Side-chain replacements in a minibinder against a NIPSNAP domain-containing protein

The surface covered by the binder comprised several strands and neighbouring helices of a NIPSNAP domain-containing protein from Pseudomonadota. The 71-residue starting minibinder met it mainly through its third helix and C-terminal tail.

Target sequence: MLPMCARIRLKPGSLPRVREWAAHLREHRAEALRTLAAEGVSIESVFLDSSADGDFLVYYMRAASEAQARQAAQASTAAIDDYHRAFKRDTWAQLTRLELLVDLQCEAGPSPQGDAGPADTARARTDG

Starting binder sequence: SYGGYTPQEVADIFFEEMKEASEKGEPADLQKTENEYYDLIKNAKSDEERERYERELDIFQFIWYVFVGPH

Co-folded model of the target and the binder:
């Protein structure tokens, strides 16, 4: 999974719309997650950075391939895609690609041959 | 056509194209711009020229992705 990071300068006066946009994404989380899955994106995080030089959004993503993610997004007609693209047209002033200097990611979980849980009792009875 | 632009200039052109398309009520023709870069790369007259267009295309494709994909 490849990390990608972009820093977006916001147009003056955009913070109220940024907050509305963030609330909208939280409210429509399931749809947003479906578009990420279609794009092969495992992580999308967006940070607000307010400073003396202005207000910025910092987008951090992890994706299998930038080209695949772009192509899937270009093909999408989901309503949430129309929403965030309108938001971007209205609020984004500049975009800078941030340079990756180092990428460290801890391995999740134990070795596959380590202590396996109770997998040999996989007849667990569940009501589900 | 595109070519010989800094990363910031490529981004500025992208956003101007998006603004113009919105004013016309039509989608921006970003595929046409991408195809122009592929042609510039194919027909480049030197390794330096080809590498410059490849860097511009890479930036354009990244901006395009960030605009259309992430929320």
């Amino acid at each position: 999974m490849l990390p990608m990071c972009a820093r977006i300068r916001l147009k003056p006066g955009s913070l109220p719309r940024v907050r509305e946009w963030a609330a909208h994404l939280r409210e429509h989380r399931a749809e947003a997650l479906r578009t990420l899955a279609a794009e092969g994106v495992s992580i999308e995080s967006v940070f607000l950075d307010s400073s003396a030089d202005g207000d910025f959004l910092v987008y951090y993503m992890r994706a299998a391939s930038e080209a695949q993610a772009r192509q899937a997004a270009q093909a999408s007609t989901a309503a949430i895609d129309d929403y965030h693209r309108a938001f971007k047209r209205d609020t984004w002033a500049q975009l800078t690609r941030l340079e990756l200097l180092v990428d460290l990611q801890c391995e999740a979980g134990p070795s596959p041959q380590g202590d396996a849980g109770p997998a040999d009792t996989a007849r667990a009875r569940t009501d589900g | 056509s595109y070519g010989g632009y800094t990363p910031q200039e490529v981004a500025d052109i992208f956003f101007e194209e998006m603004k113009e398309a919105s004013e016309k009520g039509e989608p921006a023709d970003l595929q046409k711009t991408e195809n122009e870069y592929y042609d510039l790369i194919k027909n480049a007259k030197s390794d330096e020229e080809r590498e410059r267009y490849e860097r511009e295309l890479d930036i354009f494709q990244f901006i395009w992705y960030v605009f259309v994909g992430p929320h």

All structures and effects on binding were computational estimates, not measurements. Each round made replacements in the parent, the best binder up to that point, and was compared with it. Residues belong to the binder unless marked as the target's.

Round 1 made D58N in the third helix, where aspartate formed a salt bridge with target R97 but lay near the like-charged target E66. The predicted interaction was essentially unaffected, and the parent was kept. Asparagine only grazed both residues, so losing an attraction and a repulsion may have balanced out.

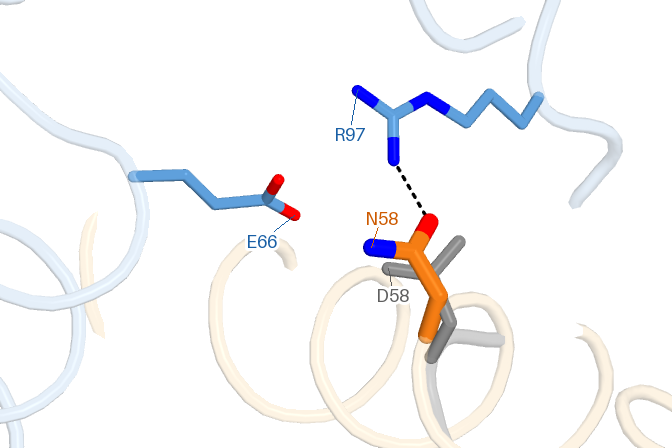
D58N beside target E66 and R97, with the old side chain gray, the new one orange and target residues blue. Dashes in these pictures mark polar contacts in a single prediction; only those that persist from model to model count as bonds in the text.

Round 2 made F67Y near the end of that helix, where phenylalanine rested against target R85, K88 and R89. Predicted affinity stayed about the same, and the parent was retained. Tyrosine kept the backbone hydrogen bond to target K88 and lay against target K88 and W92, perhaps an even trade of contacts.

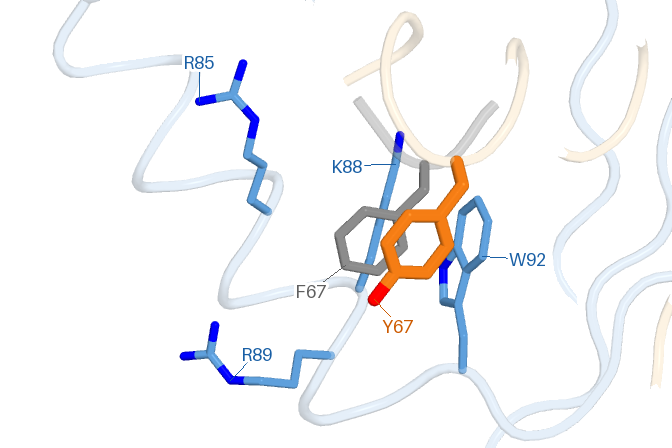
F67Y with target R85, K88, R89 and W92.

Round 3, F67I+P70A, replaced the same phenylalanine and a tail proline that touched target Y59 and M61. Here the pair raised predicted binding greatly, and the variant became the parent. I67 kept only the backbone bond to target K88, and A70 still touched target Y59. In the first helix, Q8 gained contacts with target L95 and T96, and D12 a hydrogen bond to target Q94. The smaller residues may have let the binder settle differently, although this round could not apportion credit.

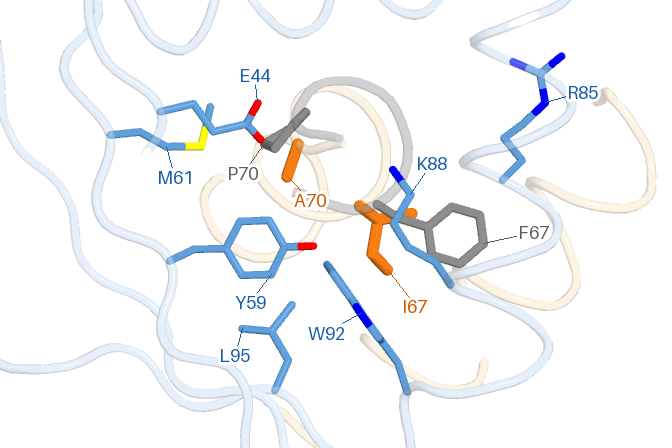
F67I+P70A with target Y59, M61, R85, K88 and W92.

Round 4 made I67F, restoring phenylalanine where isoleucine offered only its backbone bond. The modelled complex was much less stable, so I67 stayed. The ring contacted target K88 and W92, but Q8 and D12 lost packing against target T96 and Q94. Isoleucine therefore mattered alongside A70, possibly through the seating of the first helix.

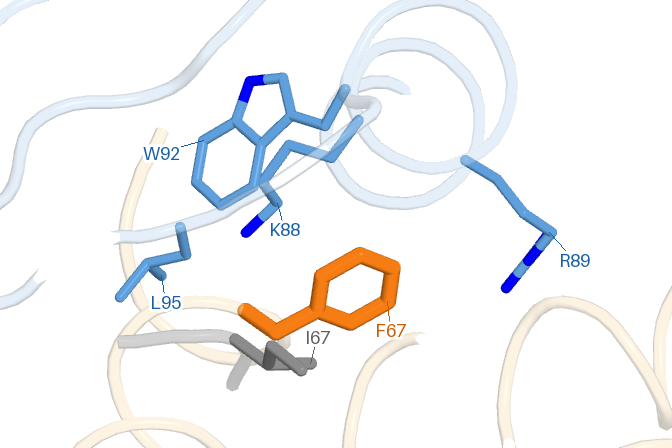
I67F with target K88, R89, W92 and L95.

Round 5 made F62S, removing a third-helix ring that lay against target strand residues M4, A6, L95 and R97. Predicted affinity decreased sharply relative to the parent, which was kept. The variant could not be placed reliably, leaving its contacts unknown; small, polar serine presumably could not cover this largely nonpolar patch.

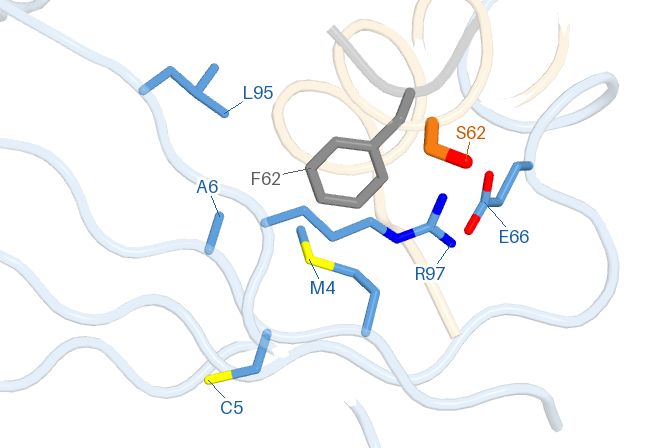
F62S, overlaid on the parent's pose, with target M4, A6, L95 and R97.

Round 6, F62S+I63L, also replaced the adjacent isoleucine, which touched target L95. Relative to the parent, computed affinity was greatly lowered, and the pair was dropped. L63 still touched target L95, while S62 reached only target R97, to which it hydrogen-bonded. Neither apparently made up for the missing ring.

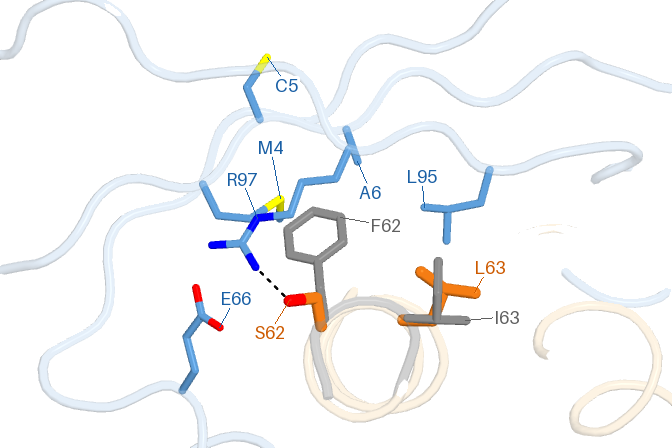
F62S+I63L with target M4, A6, L95 and R97.

Round 7 made Q8E+H71F. Q8 had hydrogen-bonded to target T96 and the backbone of target L95, while the terminal H71 sat among target L25, A32, T35, L36 and H84 and hydrogen-bonded to target E44. The predicted interaction suffered badly, and the parent stood. No dependable pose emerged. Phenylalanine lacks histidine's polar ring atoms and glutamate lacks glutamine's hydrogen-bond donor, so either could have been responsible.

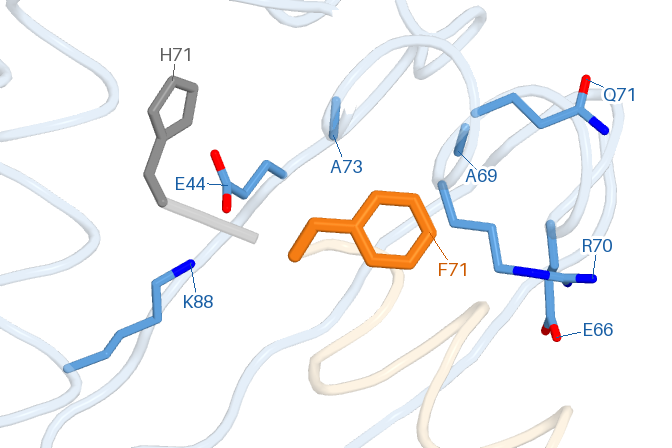
H71F, overlaid on the parent's pose, with target E44, E66, A69, R70, A73 and K88.

Round 8 made F15L in the first helix, where the ring lay along target W92, A93, Q94 and L95. Predicted affinity went down, and F15 was kept. Leucine instead met target R85, K88 and R89, and the hydrogen bonds to target Q94 and T96 disappeared, suggesting that the helix had shifted.

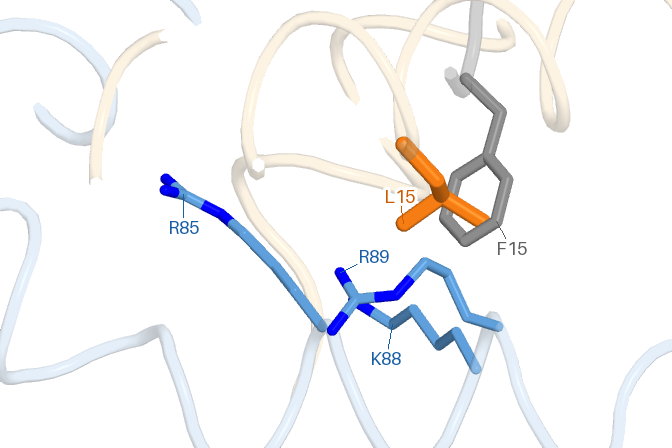
F15L with target R85, K88 and R89, the parent overlaid on the variant's pose.

Round 9 made V68N at the end of the third helix, where valine touched target R70, A73 and Q74. This raised modelled binding, and the variant became the parent. Asparagine hydrogen-bonded to target R85, while L30 and Q61 gained contact with target R70. An amide may have suited these polar surroundings better than valine.

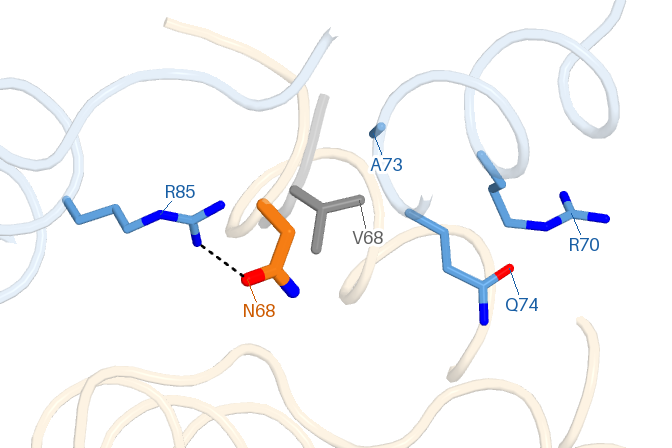
V68N with target R70, A73, Q74 and R85.

Round 10 repeated F15L in the new parent, whose ring still spanned target W92 to L95. The complex was again predicted to be less stable, and the replacement was dropped. Leucine now touched only target Q94. Both attempts suggested that this stretch called for a broad aromatic side chain.

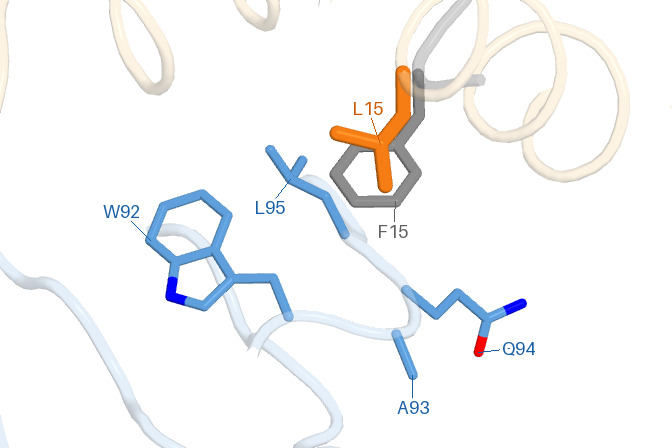
F15L with target W92, A93, Q94 and L95.

Round 11 made Q61E in the third helix, where glutamine leaned on target R70. Computed affinity roughly matched that of the parent, which was retained. Glutamate added a salt bridge to target R70, perhaps worth little because E34 already paired with that arginine.

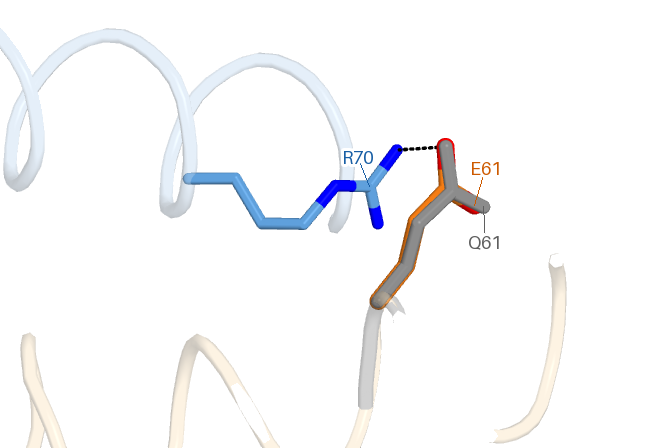
Q61E with target R70.

Round 12 made I63V, shortening a side chain in contact with target L95. Expected affinity was neither clearly raised nor lowered, and I63 stayed. Valine preserved that contact, so the extra methyl group seemed dispensable.

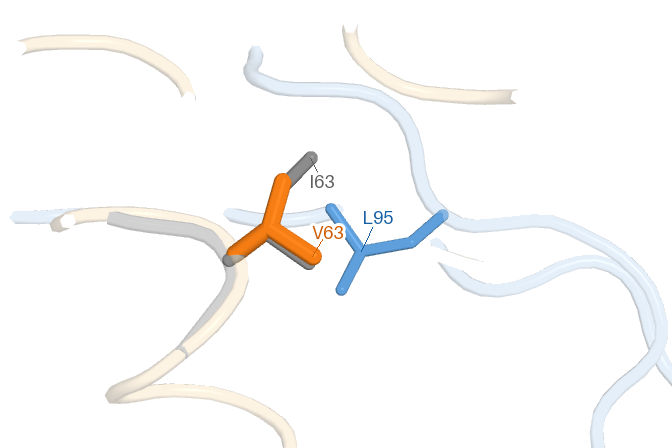
I63V with target L95.

Round 13, Q8Y+I63W, replaced that isoleucine and the glutamine bonded to target L95 and T96. The modelled interaction suffered severely, and the parent was kept. Y8 made no lasting contact, W63 spread over target L95, T96 and R97, and F62 lost touch with target L95. Lost hydrogen bonds, crowding by tryptophan or both could have explained the result.

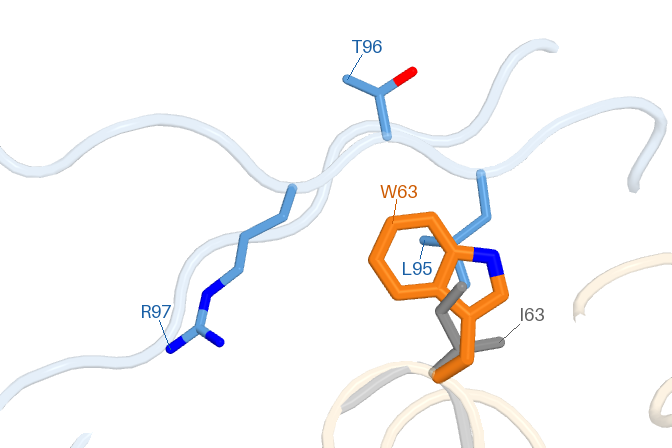
I63W with target L95, T96 and R97.

Round 14 made E34Q+D58Y, replacing acids in the second and third helices that formed salt bridges with target R70 and R97, respectively. Predicted affinity went down, and both acids were retained. Q34 merely brushed target A73, Y58 rested on target R97, and Q8 lost its hold on target T96. Lost charge pairing was plausible, but D58N had been tolerated earlier, pointing toward the change at E34 or the bulk of tyrosine.

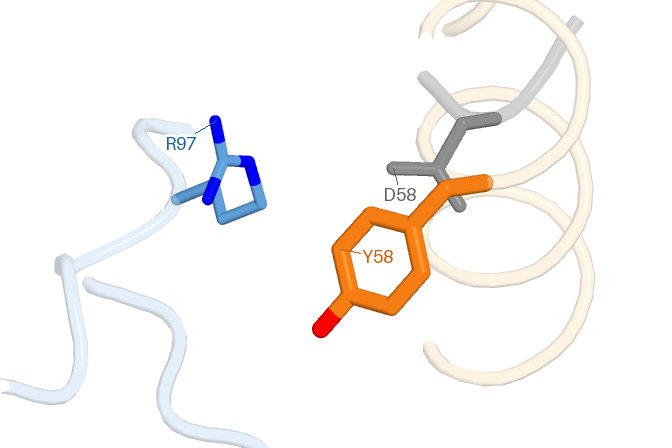
D58Y with target R97.

Round 15 made A70E in the tail, where alanine touched target Y59 and bonded through its backbone to target K88. Here the replacement lowered predicted binding and was not carried forward. Glutamate lay against target T35 and I80 and hydrogen-bonded to the backbone of target D81, close to that residue's negative charge. H71 lost contact with target L25, A32 and T35, so repulsion and a displaced tail were likely costs.

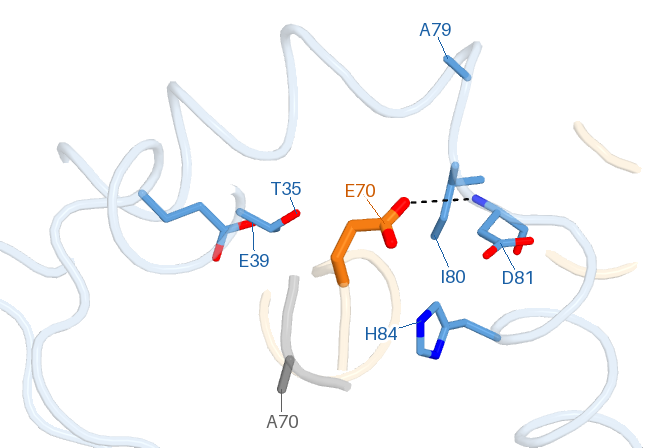
A70E with target T35, I80, D81 and H84, the parent overlaid on the variant's pose.

Round 16 made I67Y, where isoleucine still offered just a backbone bond to target K88. With tyrosine, the complex was predicted to be more stable, and this variant became the parent. Y67 kept the bond and added packing against target K88 and W92, while Y65 gained contact with target A73. Contacts alone did not explain this, since position 67 had made the same ones in rounds 2 and 4 without benefit. The hydroxyl group, the neighbouring N68 and A70, or both may have mattered.

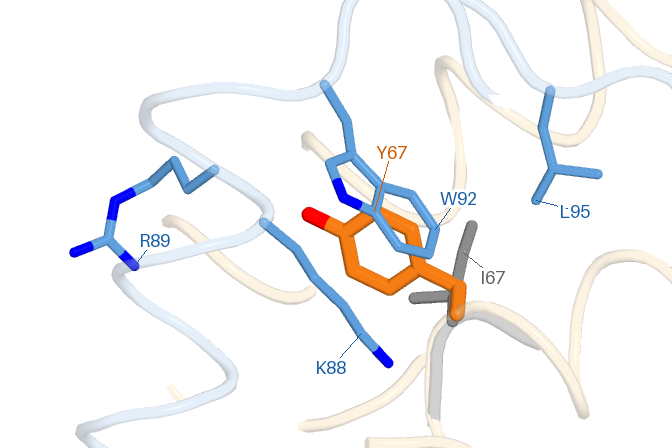
I67Y with target K88, R89, W92 and L95.

Round 17 made Q8S+Q31T. Q8 had bonded to target L95 and T96, whereas Q31 in the second helix scarcely reached target Q74. Predicted affinity decreased steeply, and the parent stood. S8 only skimmed target Q94, T31 had no persistent contact, and L30 parted from target R70 and Q74. Serine was probably too short to replace glutamine's bonds, though its effect was not isolated.

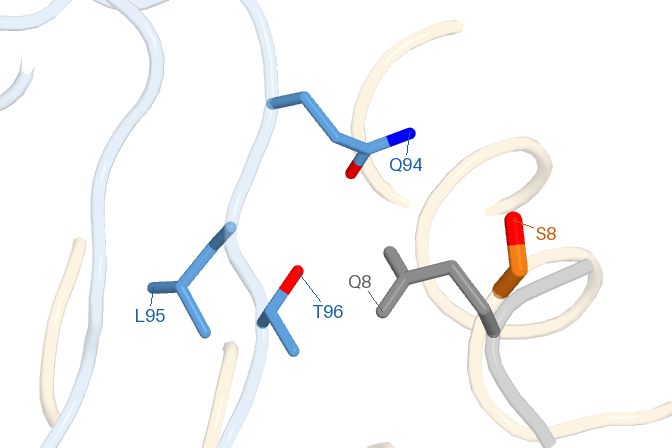
Q8S with target Q94, L95 and T96.

The best design overall came from round 16. It differed from the start by F67Y+V68N+P70A and was predicted to bind far better, with a confidently modelled interface.

Final binder sequence: SYGGYTPQEVADIFFEEMKEASEKGEPADLQKTENEYYDLIKNAKSDEERERYERELDIFQFIWYVYNGAH

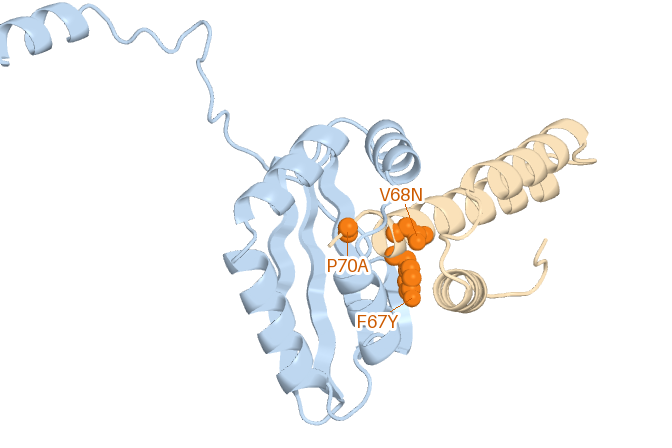
The whole final complex, with the target pale blue, the binder pale orange and side chains that differ from the start as orange spheres.

Taken together, the predictions favoured aromatic rings on the target's strands, with F62 over target M4, A6, L95 and R97, and F15 along target W92 to L95. Isoleucine or valine sufficed at position 63. W64, Y65 and V66 also packed into the interface but were never varied. Hydrogen bonding by Q8 and H71 and the E34 salt bridge appeared worth keeping, although each was changed only in a pair. Removing the charge at 58 or adding one at 61 made little difference.

Near the C terminus, the predictions favoured tyrosine at 67 together with asparagine at 68 and a small alanine at 70. These were best read as a set, since the value of a ring at 67 varied between backgrounds and the N68 bond to target R85 was not evident in the final model. The predictions argued against shrinking F15 or F62, placing glutamate at 70 and, less certainly, putting a bulky residue at 63 or replacing Q8.